Designing a minibinder against dihydroneopterin aldolase

The target is an actinomycete protein annotated as dihydroneopterin aldolase. Its site combines an exposed strand, a partly hydrophobic helical surface and several loops.

Target sequence: MAFADFSQSSLPSAAGWHLEIDGPLDAAAMGSILLLVNSRHKVVATAFASAGKPRPTDKLVLSAVYSDVARTLVEHALTRDDFVDDAEFADESLGALLRDVFAQMFSGRSIRDVRLRAKDSPTFVATEVQASAGIFGGVA

Starting binder, 72 residues: MDPLILVMPLGSDLEMFLVFYVDPKDEIRITTASRENLDALIKRLADANDAEAVYDYIDEDGTKYYYVVPRN

Backbone model:
């Protein structure tokens, strides 16, 4: 279930959410990525339960989750040996999804160059993803 | 309650979107769509659940909210 009690799993009980990314890059994206929300984390669980009509506080929480999801997808992609610039990814595959997110986050830059940058300066790459995802951009 | 589709911009240029399919009785699934493919993806998600996606509103962040309404 998407809303699960993390204290009844191996996940850290204080965490608000967890993004699972499983499967080969040629698997369907919809079946490969799952967002779990900790039902015991009232702030995050309320934000998702109210997503159809969010209060300003809920919007802040959702914005933070969106940014974290984008960062996690990029970081996952950069760990994959088969995520390379000349790879062909089928439409709606996990690989195509990761390439789409990567391209949006690092417009005009190659996977090789960003991977090298991440090796030298991983926190700067995380900051670049935060800026590109626009965390809190609509709250101002 | 009915599932929701949340369409969230990935950045300010509105060319790529993170799409959440939120089913409170099942799972929150995530995919992406380009601006060109977005409407087709939303329709496919709703059709896969024998439903219609009904646009609700867009917030100040540019996030679009859809209810997924069963056809019966």
């Amino acid at each position: 279930m998407a809303f699960a009690d993390f204290s009844q799993s191996s996940l850290p009980s204080a965490a608000g959410w967890h993004l699972e990314i499983d499967g080969p890059l040629d698997a369907a994206a919809m079946g490969s990525i799952l967002l779990l929300v900790n039902s015991r984390h009232k702030v995050v669980a309320t934000a998702f339960a109210s997503a159809g009509k969010p209060r300003p506080t809920d919007k802040l929480v959702l914005s933070a989750v969106y940014s974290d999801v984008a960062r996690t997808l990029v970081e996952h992609a950069l760990t994959r040996d088969d995520f390379v610039d000349d790879a062909e990814f089928a439409d709606e595959s996990l690989g195509a999804l990761l390439r789409d997110v990567f391209a949006q986050m690092f417009s005009g830059r190659s996977i090789r160059d960003v991977r090298l940058r991440a090796k030298d300066s991983p926190t700067f790459v995380a900051t670049e993803v935060q800026a590109s995802a626009g965390i809190f951009g609509g709250v101002a | 309650m009915d599932p929701l589709i949340l369409v969230m911009p990935l950045g300010s240029d509105l060319e790529m979107f993170l799409v959440f399919y939120v089913d409170p009785k099942d799972e929150i699934r995530i995919t992406t769509a380009s601006r060109e493919n977005l409407d087709a993806l939303i329709k496919r998600l709703a059709d896969a659940n024998d439903a219609e996606a009904v646009y609700d509103y867009i917030d100040e962040d540019g996030t679009k909210y859809y209810y997924v309404v069963p056809r019966n």

At the start, the binder's third strand pairs with the target backbone at A2 and L35, while its first two strands cover target Y66. All structures and outcomes here are computed, so they are plausible estimates and not measurements. Each mutant is compared with the parent sequence, meaning the best design up to that point. Replacements are always in the binder, and target residues are marked as such.

1. Problem: If K25E+S34P were built, would it outbind the parent sequence? Solution: Probably not; they are predicted to be even. Loop residue 25 only grazes target M1 with either charge, and residue 34 has no lasting contact as serine or proline. The parent sequence stays.

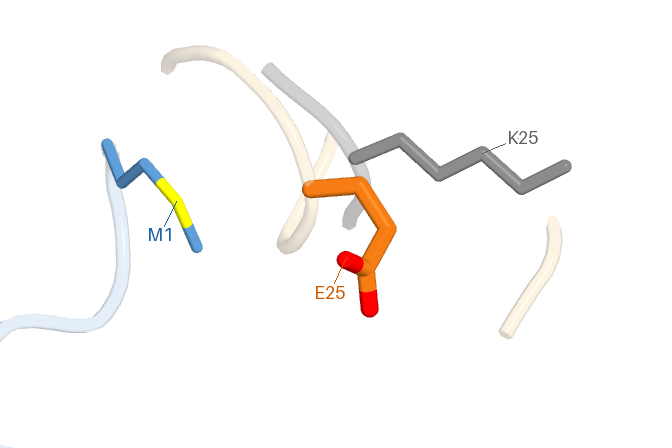
K25E near target M1, with the old side chain gray, the new one orange and target residues blue. Throughout, dashed lines are the polar contacts of just the one model drawn; only those that persist from model to model count as bonds in the text.

2. Problem: Does M16K+I28S leave binding intact? Solution: No, predicted binding is impaired. M16 rests against target D100 and Q104, and I28 nestles among target A2, L35 and F48. The mutant cannot be placed reliably. Serine plausibly leaves that hydrophobic patch uncovered, though the lysine may also contribute.

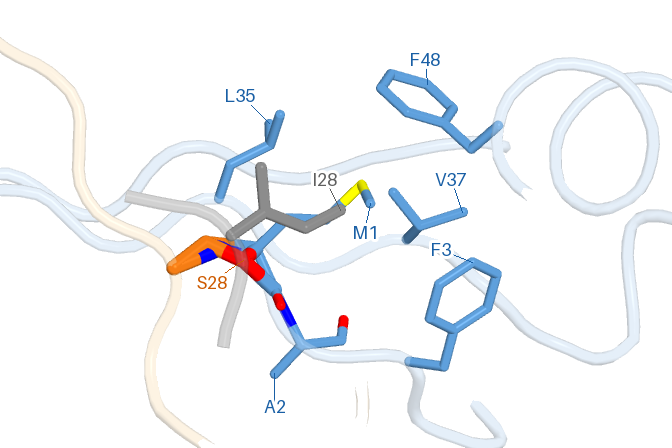
I28S among target M1, A2, F3, L35, V37 and F48.

3. Problem: Is E27L an upgrade? Solution: No, more of a predicted sidegrade, and it is not kept. Glutamate and leucine both lie against target L34, suggesting that this third-strand position does not depend on charge.

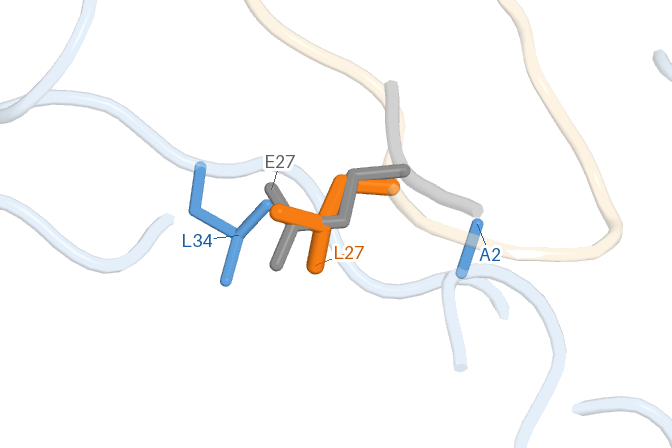
E27L beside target A2 and L34.

4. Problem: What happens to binding when the binder carries I28W+I30W? Solution: It is expected to deteriorate sharply. Both isoleucines point from the third strand into hydrophobic surface, with I30 meeting target I33, L35 and V69. No dependable complex emerges, perhaps because two tryptophans are too bulky for the strands to pair.

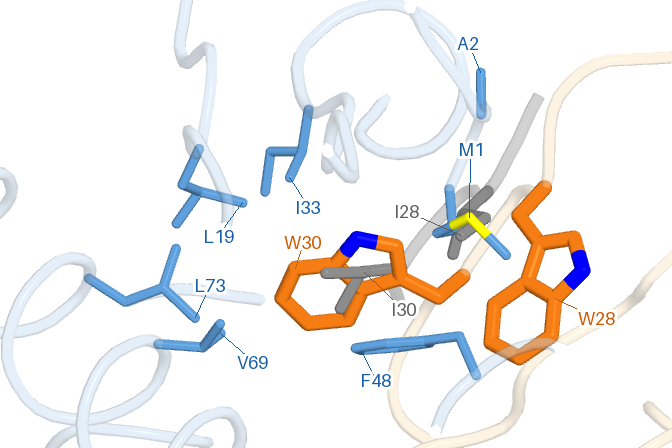
I28W+I30W with target A2, I33, F48, V69 and L73.

5. Problem: Would an L18Q+D26Y mutant beat the parent sequence? Solution: Probably not; it is predicted to fall short. L18 sits at the fringe of target Y66, V69 and L73, while D26 pairs its backbone with target A2. The mutant's placement is uncertain. Polar glutamine may suit that hydrophobic neighborhood poorly, but neither replacement is tested alone.

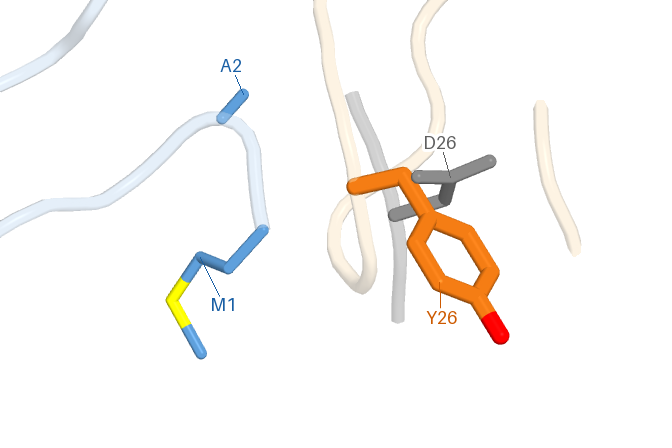
D26Y beside target M1 and A2.

6. Problem: Does binding survive M16H+T31M? Solution: Yes, it is modelled as essentially untouched. Histidine gives up methionine's contact with target D100 but hydrogen-bonds to target Q104, and residue 31 still meets target M30. Elsewhere, D61 loses its hydrogen bond to target G138. The parent sequence stays.

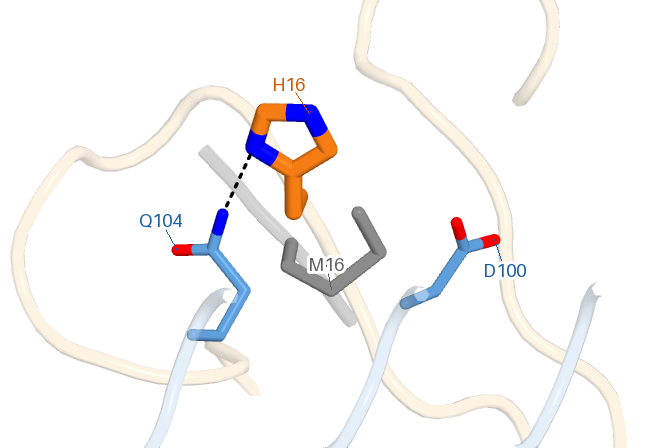
M16H with target D100 and Q104.

7. Problem: Is L18D+R29I an upgrade? Solution: No, a large predicted downgrade, with no trustworthy bound arrangement. In the parent sequence, R29 hydrogen-bonds to the backbone of target M30 and lies along target L34. Isoleucine's side chain cannot make that bond, and aspartate at 18 puts charge near hydrophobic surface. Either could be costly.

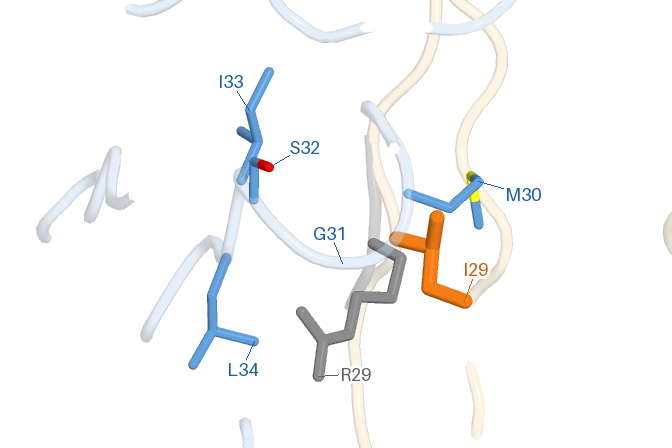
R29I overlaid on the parent's pose, beside target M30 through L34.

8. Problem: What happens to binding with Y57D? Solution: It is predicted to improve greatly. This fourth-strand position loses its hydrogen bond to the backbone of target G52 and gains no steady partner. Meanwhile, L18 reaches target Y66, Y21 meets target M30, and R29 shifts its hydrogen bond from target M30 to G31. Local contacts do not explain the gain, though removing a bulky ring may let the sheet settle. This mutant becomes the parent sequence.

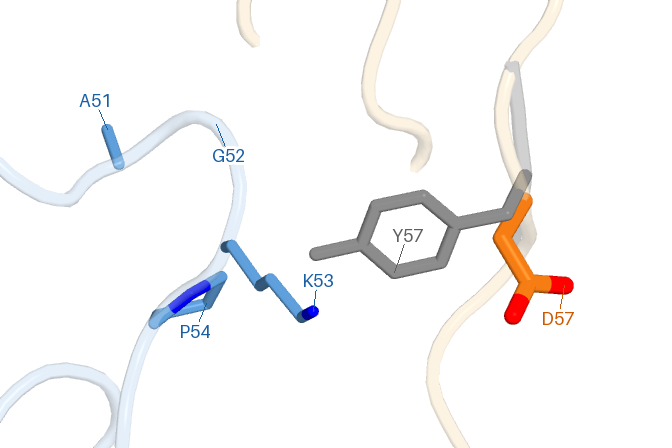
Y57D beside target A51, G52, K53 and P54.

9. Problem: If built, would M8F+Y67S outbind the parent sequence? Solution: Most likely yes, by prediction. First-strand residue 8 still meets target Y66, now ring against ring, while residue 67 has no stable contact either way. Binder M1 and P24 gain contacts, although two hydrogen bonds to target Q104 disappear. Aromatic packing may help, but the credit cannot be divided. Both replacements carry forward.

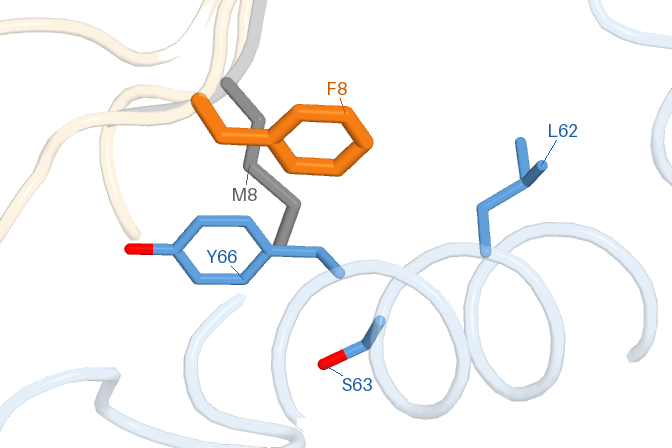
M8F with target L62, S63 and Y66.

10. Problem: Does D23A+E60M leave binding intact? Solution: No, computed binding weakens. Residue 23 loses a glancing contact with target A2, and neighboring P24 leaves target F3. Methionine at loop position 60 touches target A140 as well as G138, so extra contact is no guarantee. The loss of two negative charges may matter.

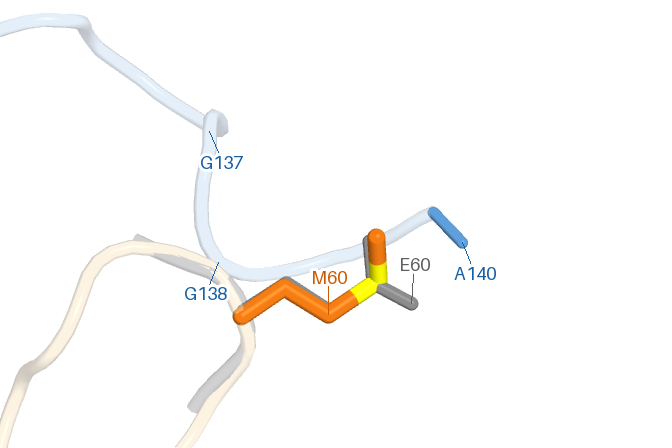
E60M near target G137, G138 and A140.

11. Problem: Is D59E an upgrade? Solution: No, a predicted downgrade. The longer acid keeps its contacts with target K59 and G138 and adds a salt bridge to that lysine, while hydrogen bonds to target Q104 return. However, L10, R29 and T32 each lose a contact, suggesting a shift that costs more than it gains.

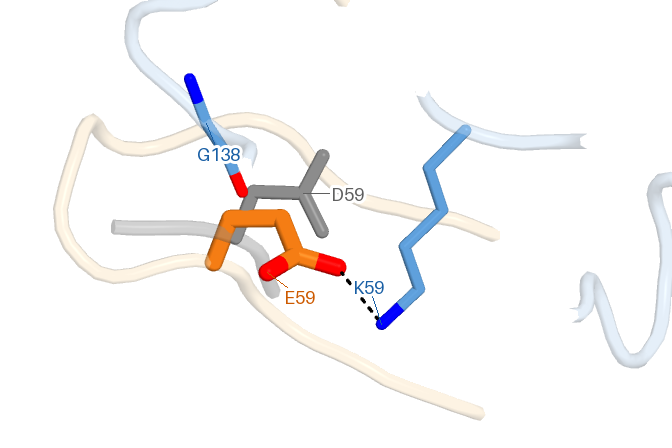
D59E with target K59 and G138.

12. Problem: How does binding respond to D59T+E60K? Solution: It is expected to deteriorate. Threonine still touches target K59 and G138, but the new lysine only brushes that glycine. Removing two acids and adding a positive charge near target K59 is plausibly unfavorable.

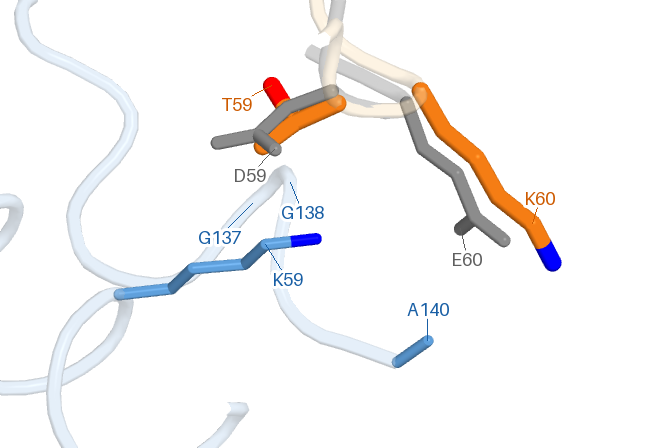
D59T+E60K with target K59, G137, G138 and A140.

13. Problem: Would F8Y+D26Y beat the parent sequence? Solution: Probably not; it is predicted to fall far short. Y8 stays on target Y66 and hydrogen-bonds to the backbone of target A133, while Y26 preserves its backbone pairing. Yet P9 loses its hydrogen bond to target Y66, and L10 leaves target Y66 and V101. The added hydroxyl may displace this segment, although D26Y, now in two weaker mutants, is also suspect.

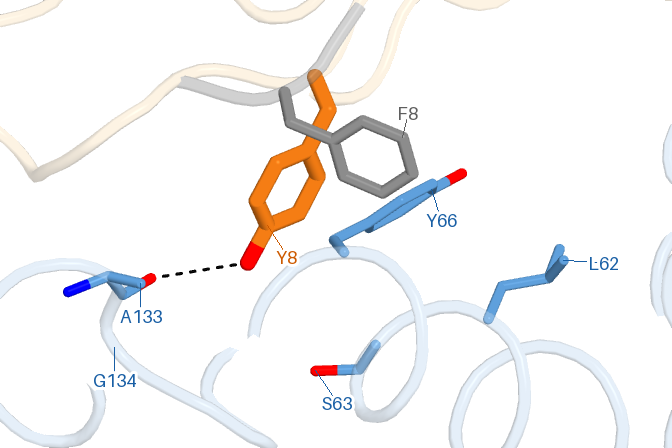
F8Y among target L62, S63, Y66, A133 and G134.

14. Problem: Does L4F+D56N leave binding intact? Solution: Yes, and predicted binding improves greatly. On the first strand, phenylalanine keeps target A51 and reaches target F48. Residue 56, formerly just skimming target G52, now hydrogen-bonds to its backbone and leans on target K53. Binder D2 also pairs with the backbone of target A49. Both hydrophobic coverage and hydrogen bonding may contribute, and both replacements enter the parent sequence.

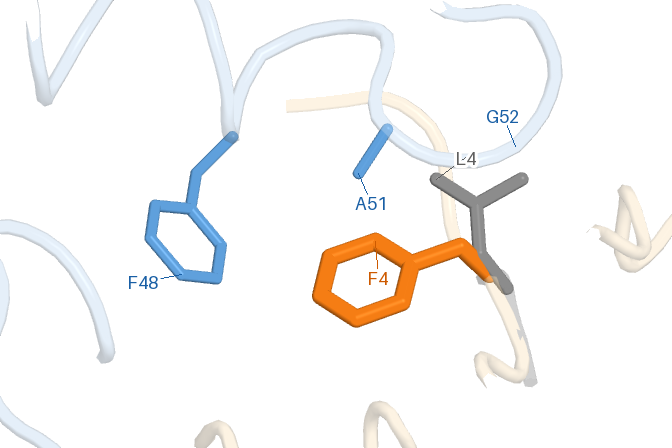
L4F with target F48, A51 and G52.

15. Problem: Is S67N an upgrade? Solution: No, a computed sidegrade. Serine hardly reaches target G52 and K53 from the fifth strand. Asparagine settles against the glycine, but this apparently adds little, and S67 stays.

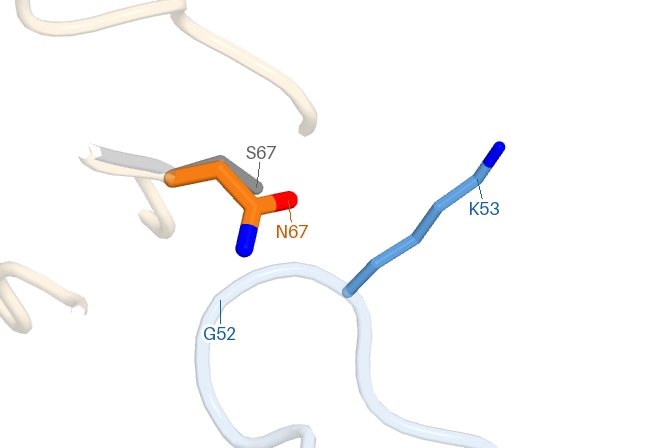
S67N beside target G52 and K53.

16. Problem: What happens when the binder carries E60H+Y65M? Solution: Predicted binding deteriorates. Residue 60 remains peripheral, and methionine retains tyrosine's contacts with target P54 and K59. However, D59 loses the salt bridge it now makes with target K59 in the parent sequence, and F8 and F20 each lose a contact. The ring, the acid or both may help position this region.

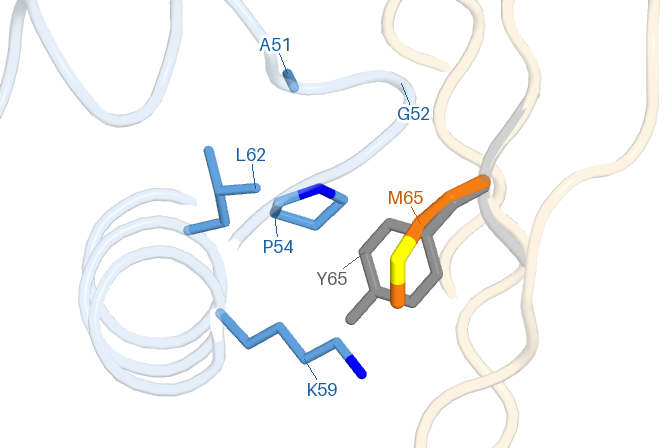
Y65M among target A51, G52, P54, K59 and L62.

17. Problem: If built, would M16I+Y65L outbind the parent sequence? Solution: Probably not; it is modelled as far weaker. Isoleucine keeps target Q104 but loses target D100, while leucine leaves target K59 for target A51 and G52. F4 also parts from target F48, and backbone hydrogen bonds at D2 and P9 vanish. Shorter, branched side chains may seat the sheet differently.

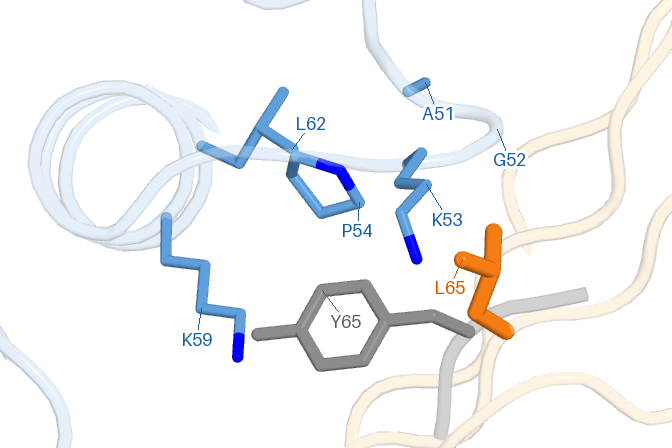
Y65L with target A51 through P54, K59 and L62.

18. Problem: Does N56Y leave binding intact? Solution: Yes, predicted binding is essentially unchanged. Tyrosine trades the hydrogen bond to target G52 for broader contact along target G52, K53 and P54. S67 takes up a bond to that glycine, while D2 loses its pairing. These exchanges seem to balance, and N56 stays.

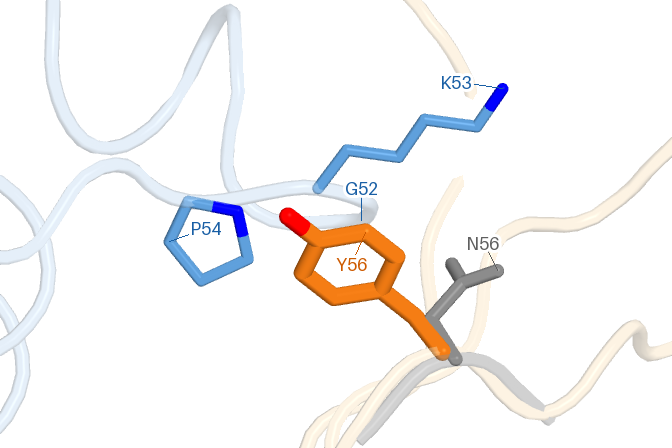
N56Y along target G52, K53 and P54.

19. Problem: Is M1P an upgrade? Solution: No, it is expected to be a sidegrade. Proline keeps methionine's contacts with target A2 and F3 and adds target A49, which apparently matters little at the binder's tip. The parent sequence stays.

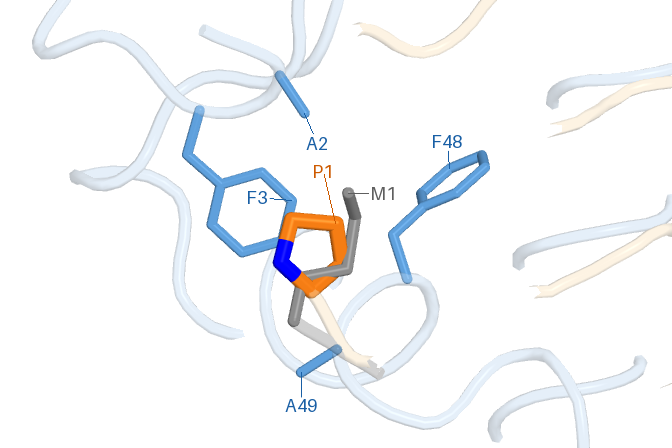
M1P near target A2, F3, F48 and A49.

The best design overall is mutant 14, carrying L4F+M8F+D56N+Y57D+Y67S, and it is predicted to bind far better than the start.

Final sequence: MDPFILVFPLGSDLEMFLVFYVDPKDEIRITTASRENLDALIKRLADANDAEAVYNDIDEDGTKYYSVVPRN

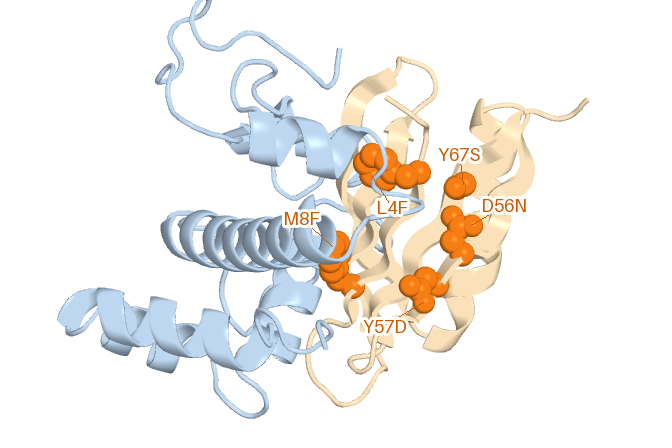
The final complex, with the target pale blue, the binder pale orange and side chains that differ from the start as orange spheres.

The predictions favor a binder whose third strand pairs with the target backbone and presents moderately sized hydrophobic side chains, I28 and I30, to target I33, L35, F48 and V69. They also favor phenylalanine at binder positions 4 and 8, facing target F48 and Y66, with L10, L18 and F20 completing the hydrophobic cover. Near target G52 through K59, the preferred set is asparagine or tyrosine at 56, aspartate at 57 and 59, and tyrosine at 65. Both aspartates form salt bridges with target K59 in the final model. Binder positions 1, 25, 27, 34 and 67 appear tolerant.

The predictions disfavor tyrosine at 57 and glutamate at 59. With less certainty, because these replacements come in pairs, they also disfavor polar residues at 18 or 28, tryptophans at 28 and 30, tyrosine at 8 or 26, and loss of the acid at 60 or the ring at 65. An added contact is best judged by what happens to the rest of the interface.